Antibody Fv variants against FAD:protein FMN transferase

The target was FAD:protein FMN transferase from Myxococcota, possibly a single domain of it: MAAAAPLPPRIRRTLELVYGVPGVTAARVWQWHNCVAVGVRPSSACAPAELLGRVEAAVSGLREADETWDFGLLDA

The starting Fv, with each chain numbered sequentially: VH: EVQLVQSGAEVKKPGSSVKVSCKASGGEFSNSAFSWVRQAPGQGLEWMGGISLVLGTINYAQKFQGRVTITADESTSTAYMELSSLRSEDTAVYYCARRTYDYVNGMFTKPSWGQGTLVTVSS VL: NFMLTQPHSVSESPGKTVTISCTRSSGNIGYYNVYWYQQRPGSAPTTVIYRNDQRPSGVPDRFSGSIDSSSNSASLTISGLKTEDEADYYCQSDDSGIFTGVFGGGTKLTVL

Here is the predicted structure of the unmutated complex.
């Protein structure tokens, strides 16, 4: 597994939907077994809690049964 | 360092098509997003469209919808822009610009620009 | 759909400071990333500011970028002007991060 390998398809699809949300300036997605974590950095004009709610809504259709999804802010 | 090398200058007749290539080196090609931007003589920069390999999306500016096709070939690390039904006002320098997704900080890098490709459409 | 409006030209003396504005016609500019490009005659553009206020390696710290939500504008500020800063400058706003781009009309900077 090379460090510069292509992003896994599930992470890529999740990033597509997250970056479609206005106000997202950076995003990372982690996946382990049945867990998905989504971290975003909001633009300066964007309320973080409101942005996280919109991000969660944008990716809601990707959730599989028995998954845990966690949403948070990337460190500055 | 990321480098973008574009295909050479072309002279085309009205009504024909042109396909400009943009070969990328450096970084993982599949983490790229490319934009195509043109500049007519004495004019500003005009965005034509782009392809995000990392996000799996293609977008075209409305002005060029139906005439522009943007593709990429991962095996040769090359992005392409094809513009059809050429007219004299399509005479311009055509640029590619590339951003890559940096998975460490979750951001796309600054745009890097190709050297430009002059396309001349002569009547 | 939106436009970015820049002054057609600006000029200032060496050693002084110039600010080039970039005003967005609709939608909150603070929701998107703004980029600034420098283009010298006969050359490809180069990036001098990305993501509103970040300087690439090799760009002097006298270049800075800012966003003003109240005027819905971005600004490129160049302090300590040098004759080599004479160029065309373009802003770009990336709509929603999907790499769609709108450019401002460009500003010719003259250093006299």
């Amino acid at each position: 597994m090379a460090a510069a390998a292509p992003l896994p398809p599930r992470i890529r699809r999740t990033l597509e939907l997250v970056y479609g949300v206005p106000g997202v300036t950076a995003a990372r997605v982690w996946q382990w077994h049945n867990c998905v974590a989504v971290g975003v950095r909001p633009s300066s004009a964007c309320a973080p809690a409101e942005l996280l709610g919109r991000v969660e809504a944008a990716v809601s259709g990707l959730r599989e049964a028995d998954e845990t999804w966690d949403f948070g802010l990337l460190d500055a | 360092e990321v480098q973008l090398v574009q295909s050479g200058a072309e002279v085309k007749k009205p009504g024909s098509s042109v396909k400009v290539s943009c070969k990328a080196s450096g970084g993982e090609f599949s983490n790229s997003a490319f934009s195509w931007v043109r500049q007519a003589p004495g004019q500003g920069l005009e965005w034509m469209g782009g392809i995000s390999l990392v996000l799996g999306t293609i977008n075209y500016a409305q002005k060029f919808q139906g005439r522009v096709t943007i593709t990429a070939d991962e095996s040769t690390s090359t992005a392409y822009m094809e513009l059809s039904s050429l007219r004299s006002e399509d005479t311009a320098v055509y640029y590619c610009a590339r951003r890559t997704y940096d998975y460490v900080n979750g951001m796309f890098t600054k745009p890097s620009w190709g050297q430009g490709t002059l396309v001349t459409v002569s009547s | 759909n939106f436009m970015l409006t820049q002054p057609h030209s600006v000029s200032e003396s060496p050693g002084k400071t110039v600010t080039i504005s970039c005003t967005r016609s609709s939608g909150n500019i603070g929701y998107y990333n703004v980029y600034w490009y420098q283009q010298r005659p006969g050359s490809a553009p180069t990036t001098v500011i990305y993501r509103n206020d970040q300087r690439p390696s090799g760009v002097p710290d006298r270049f800075s970028g800012s966003i003003d939500s109240s005027s819905n504008s971005a600004s490129l500020t160049i302090s300590g002007l040098k004759t080599e800063d004479e160029a065309d400058y373009y802003c770009q706003s990336d709509d929603s991060g999907i790499f769609t781009g709108v450019f401002g009309g460009g500003t010719k900077l003259t250093v006299l």

All structures and outcomes here were predicted by a model rather than measured, and real binding may differ.

The first candidate carried heavy-chain G106P and was, by the model's reckoning, a weaker binder than the starting design, the initial incumbent. In CDR-H3, the G106 backbone had hydrogen-bonded to target Y19 and to the backbone of target A27. The variant could not be placed reliably. Proline lacks an amide hydrogen and restricts the backbone, which may have disrupted this pairing.

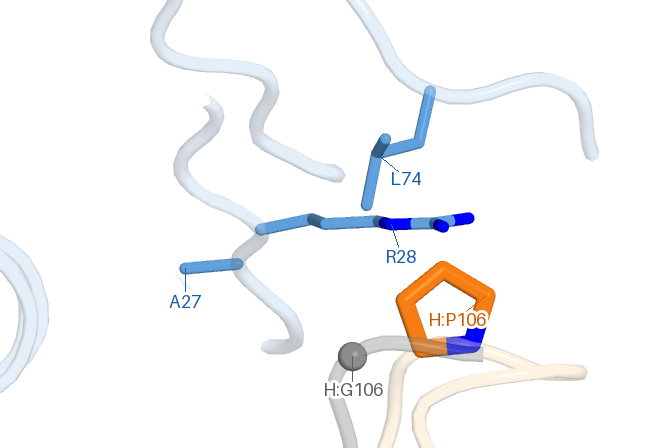
Heavy-chain G106P near target A27, R28 and L74, with the old residue in gray, the new in orange and the target's in blue. In every panel, a dashed line is a polar contact in that particular model; the text goes by what most predictions agree on, which may be fewer bonds.

The heavy-chain G106S variant was predicted to bind less avidly than the incumbent. Its position was too uncertain to tell whether the bonds to target Y19 and A27 survived. Serine keeps the amide hydrogen, so the loop may have needed glycine's small size or unusual backbone angles.

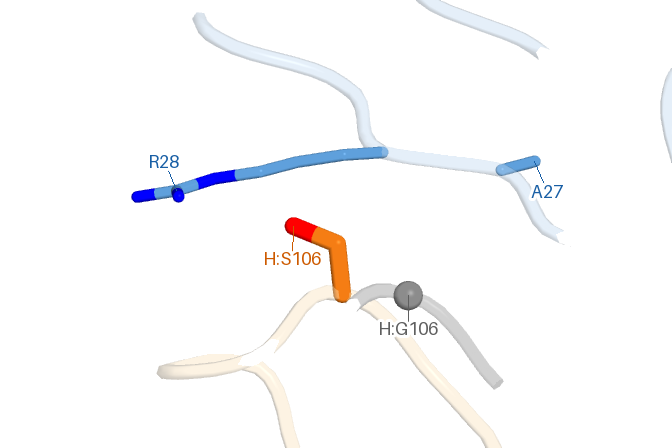
Heavy-chain G106S beside target A27 and R28.

Heavy-chain N105I with F108G was expected to make a far poorer binder than the incumbent. In CDR-H3, N105 had only grazed target A26, R28 and L74, while F108 had rested against target Y19. No dependable binding mode emerged. Loss of the aromatic contact was a plausible cause, but the two changes were not separated.

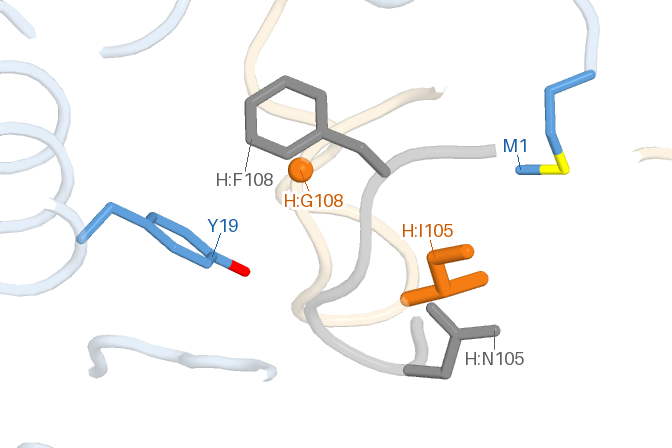
Heavy-chain N105I and F108G with target M1 and Y19.

With heavy-chain G106N, predicted binding came out weaker than for the incumbent. Glycine's bonds to target Y19 and A27 gave way to an uncertain arrangement. Asparagine tolerates glycine-like backbone angles better than most residues, so the result hinted that room for a side chain was also limited.

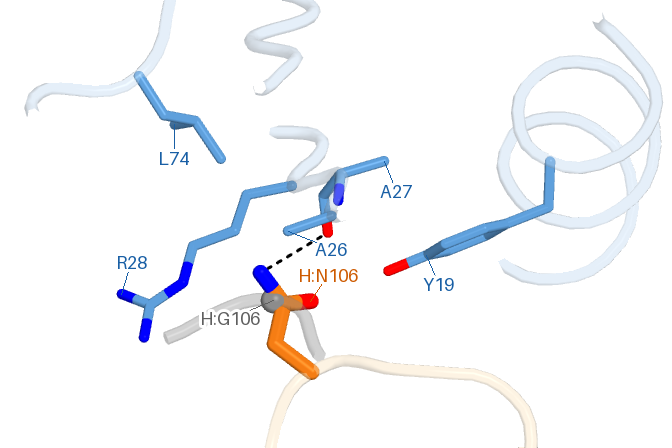
Heavy-chain G106N among target Y19, A26, A27, R28 and L74.

As a variant of the incumbent, heavy-chain L55H with light-chain G97M was predicted to be a weaker binder. L55 in CDR-H2 had lain against target helix residues L15, E16 and Y19, whereas G97 in CDR-L3 had scarcely reached Y19. The model did not settle on a complex. Polar histidine may have suited the helix face less than leucine, though the methionine could also have contributed.

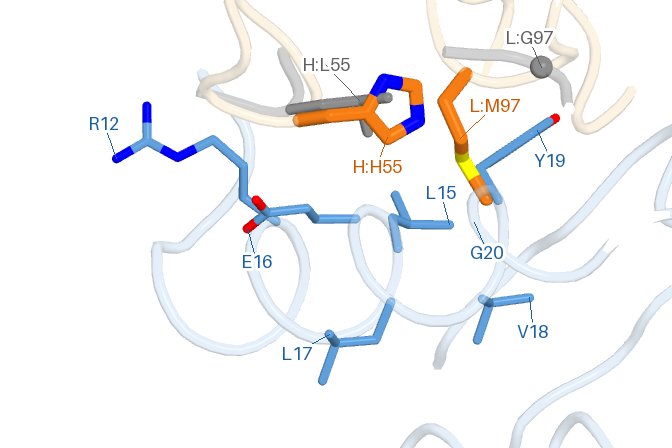
Heavy-chain L55H and light-chain G97M, laid onto the earlier design's pose, near target L15, E16 and Y19.

For the candidate with heavy-chain S30Y and G106N, expected binding was diminished. S30 in CDR-H1 had been in marginal contact with target P6, and neither new residue could be located with confidence. G106N had already been unfavorable alone, so the tyrosine's effect remained unclear.

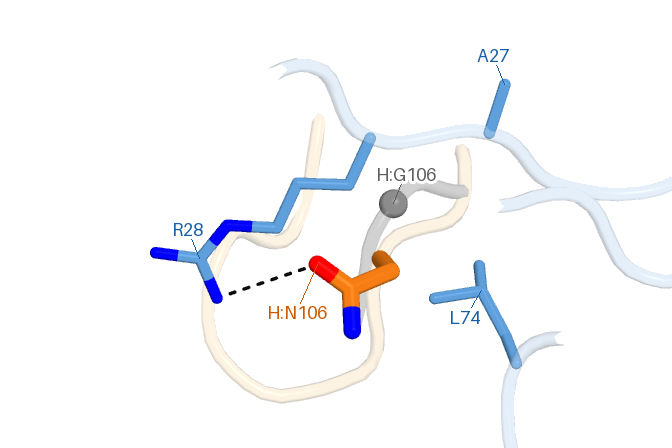
Heavy-chain G106N next to target A27, R28 and L74.

By the model's reckoning, heavy-chain N31D with light-chain Y31G gave a weaker binder than the incumbent. Heavy-chain N31 in CDR-H1 had skimmed target A4 through L7. Light-chain Y31 in CDR-L1 had packed against target A45 and C46 and shared a backbone hydrogen bond with target G23. Removing that ring may have been the costlier change, although the variant gave no trustworthy structure to check.

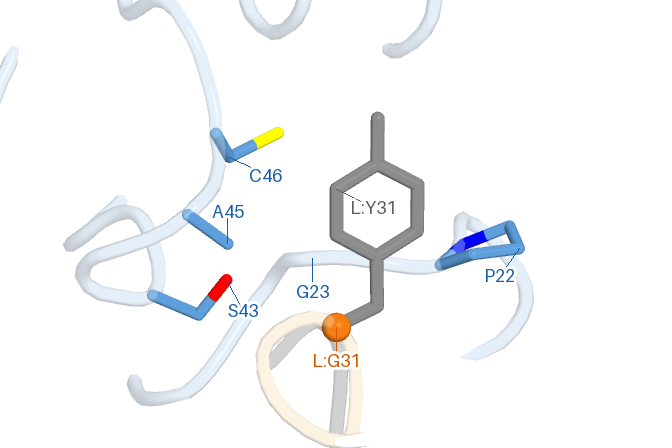
Light-chain Y31G, laid onto the earlier design's pose, near target P22, G23, A45 and C46.

The heavy-chain G106L variant was expected to bind less avidly than the incumbent. Its placement was again doubtful. A hydrophobic side chain failed to replace glycine just as the polar ones had, consistent with a backbone that must approach the target strand at A27 closely.

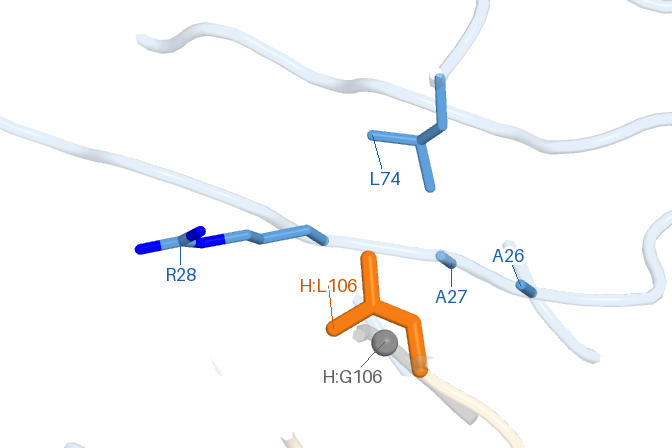
Heavy-chain L106, from the G106L change, with target A26, A27, R28 and L74.

Heavy-chain L55Y with Y103F was modelled as a much poorer binder than the incumbent. L55 had covered target L15, E16 and Y19, and Y103 in CDR-H3 had hydrogen-bonded through its backbone to target R28. The new contacts could not be assigned. Phenylalanine can make the same backbone bond, so suspicion fell on the bulkier ring at position 55, though neither change was tested alone.

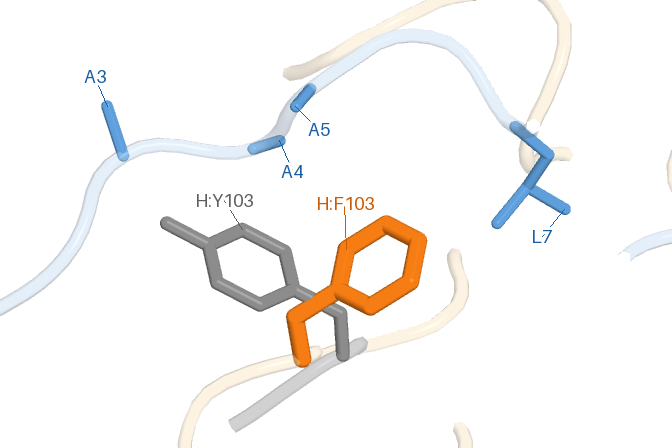
Heavy-chain Y103F beside target A3, A4, A5 and L7.

With heavy-chain V54L and V104D, computed binding came out stronger, and this candidate became the incumbent. In CDR-H2, leucine packed against target L7 as valine had, and in CDR-H3, aspartate kept the backbone hydrogen bond to target R28. Heavy-chain E28 lost its contact with target P6. A negative charge near R28 may have helped, but the contacts themselves showed no gain.

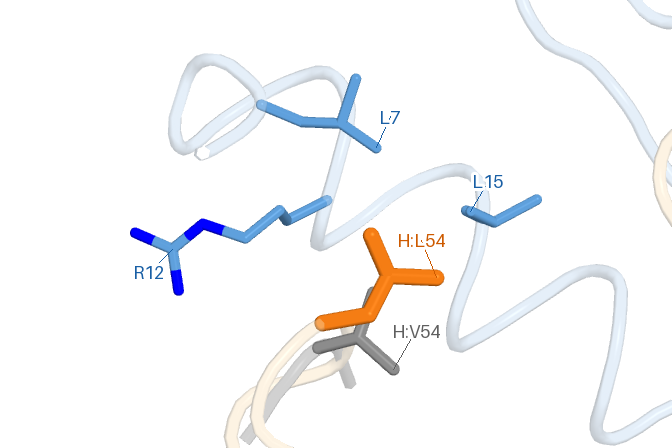
Heavy-chain V54L with target L7, R12 and L15.

As a variant of the new incumbent, heavy-chain L54V was predicted to be a stronger binder and was carried forward. The restored valine only brushed target L7 and R12, where leucine had packed against L7, and heavy-chain Y103 lost a contact with target A4, so the contacts did not explain the improvement. This candidate differed from the start only by V104D, which showed the aspartate to be favorable in its own right.

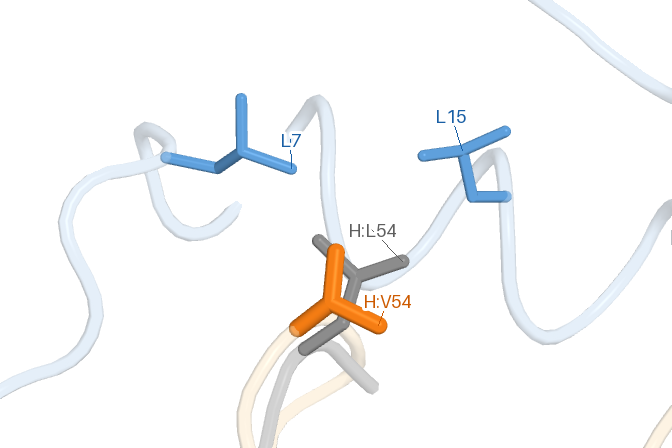
Heavy-chain L54V near target L7 and L15.

For the candidate with heavy-chain G56D and Y103E, expected binding was enhanced, and both changes joined V104D in the incumbent. Position 56 in CDR-H2 stayed at the fringe of target R12. E103 kept the tyrosine's packing against target L7 and its backbone bond to target R28, while heavy-chain Y101 regained contact with L7. The added acids may have complemented the two arginines, although no salt bridge appeared and neither change could be credited alone.

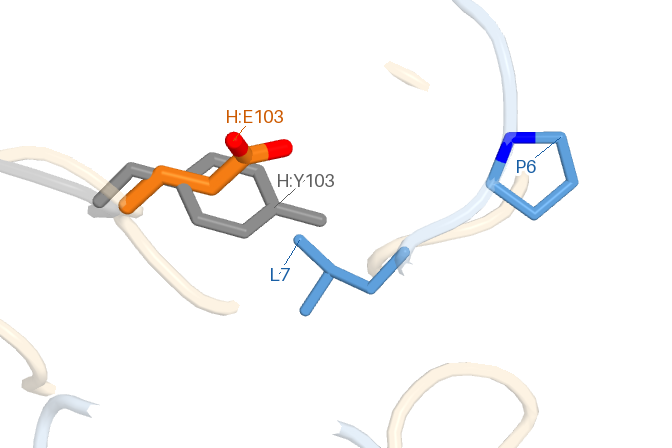
Heavy-chain Y103E beside target P6 and L7.

By the model's reckoning, heavy-chain S30G with D104Q bound more weakly than the incumbent. S30 had by then come to rest against target P6, and glycine made no lasting contact in its place. Q104 kept the backbone bond to target R28 but carried no charge. The lost packing, the lost charge or both could have been responsible.

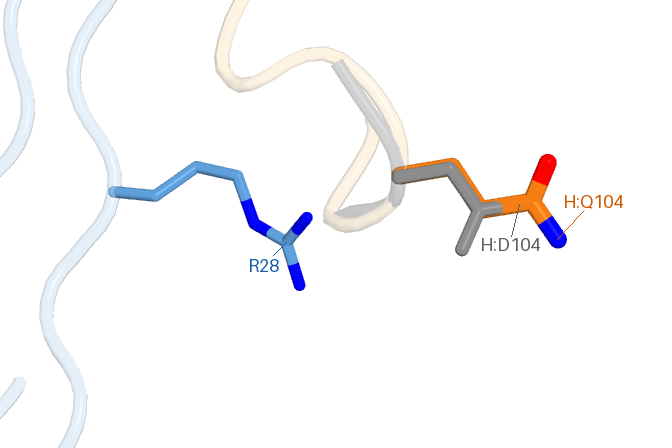
Heavy-chain D104Q with target R28.

The variant with heavy-chain F108Y and light-chain S96R was predicted to bind far less avidly than the incumbent. The ring at 108 still lay against target Y19, and the faint contacts of position 96 in CDR-L3 shifted from target G20 and P22 to Y19 and G20. These small differences did not account for so large a drop. A poorly accommodated hydroxyl or a positive charge facing an arginine-rich target might have contributed.

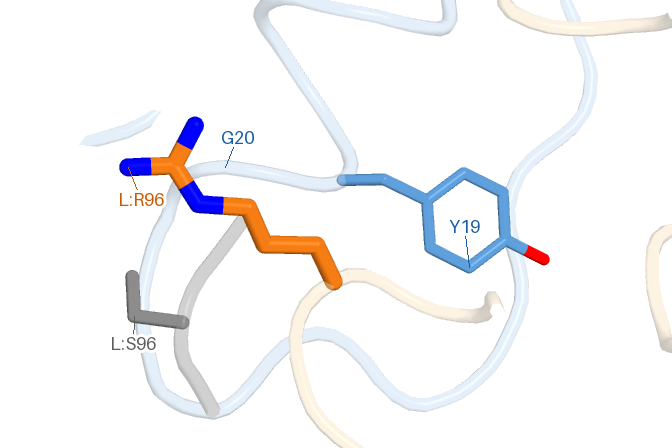
Light-chain S96R near target Y19 and G20, with the old binder laid onto the new pose.

Light-chain Y31D was expected to make a far poorer binder than the incumbent. The tyrosine had spread across target loop residues P22, G23, A45 and C46. Aspartate preserved the backbone hydrogen bond with G23 but none of the packing, suggesting that this largely nonpolar patch needed a broad side chain to cover it.

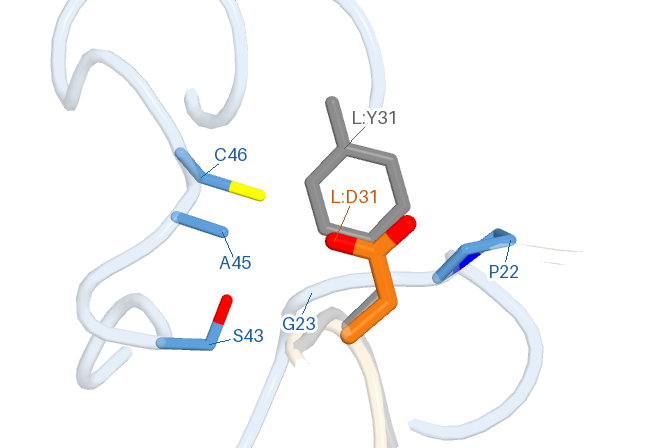
Light-chain Y31D among target P22, G23, S43, A45 and C46.

With light-chain Y31G, modelled binding came out much weaker than for the incumbent. Both the packing and the backbone bond disappeared, leaving only glancing contact with target G23 and S43. Since neutral glycine was also costly, the missing ring was a simpler explanation for both results than aspartate's charge.

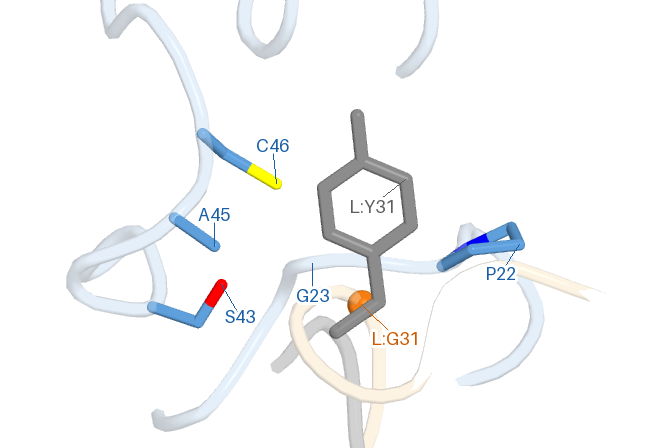
Light-chain Y31G with target P22, G23, S43, A45 and C46.

As a variant of the incumbent, heavy-chain G106P with F108D was predicted to be a far weaker binder. The changes affected both the backbone that bonded to target Y19 and A27 and the ring that lay against Y19, and no reliable complex resulted. This agreed with the earlier candidates at both positions, though the share of each change was unknown.

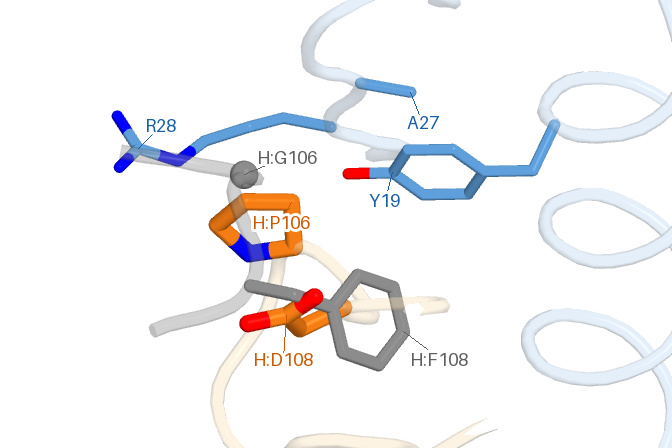
Heavy-chain G106P and F108D near target Y19, A27 and R28.

The best design overall carried heavy-chain G56D, Y103E and V104D, had a confidently modelled interface, and was predicted to bind far better than the start: VH: EVQLVQSGAEVKKPGSSVKVSCKASGGEFSNSAFSWVRQAPGQGLEWMGGISLVLDTINYAQKFQGRVTITADESTSTAYMELSSLRSEDTAVYYCARRTYDEDNGMFTKPSWGQGTLVTVSS VL: NFMLTQPHSVSESPGKTVTISCTRSSGNIGYYNVYWYQQRPGSAPTTVIYRNDQRPSGVPDRFSGSIDSSSNSASLTISGLKTEDEADYYCQSDDSGIFTGVFGGGTKLTVL

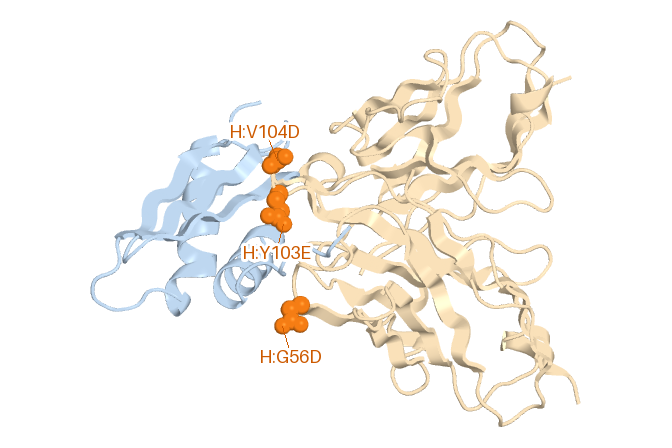
The final complex, with the target in pale blue, the binder in pale orange and the side chains that differ from the start as orange spheres.

The predictions favored a binder whose CDR-H3 backbone hydrogen-bonded to the target strand at A27 and R28, with glycine at heavy-chain 106. Around it they favored tyrosine at light-chain 31 over target P22, G23, A45 and C46 and, on the evidence of paired changes only, phenylalanine at heavy-chain 108 against target Y19 and leucine at heavy-chain 55 against target L15 and E16. Heavy-chain Y101, on target L7 and L15, and heavy-chain M107, on target A26 and R41, also formed part of the interface but were never varied.

The model also preferred acidic residues near target R28 and R12, most clearly aspartate at heavy-chain 104, with D56 and E103 supported as a pair, and it preferred valine to leucine at heavy-chain 54. It disfavored every replacement tried for heavy-chain G106 and light-chain Y31. Candidates that replaced heavy-chain F108, put a ring at heavy-chain 55 or neutralized heavy-chain D104 were also predicted to bind worse, though always alongside a second change.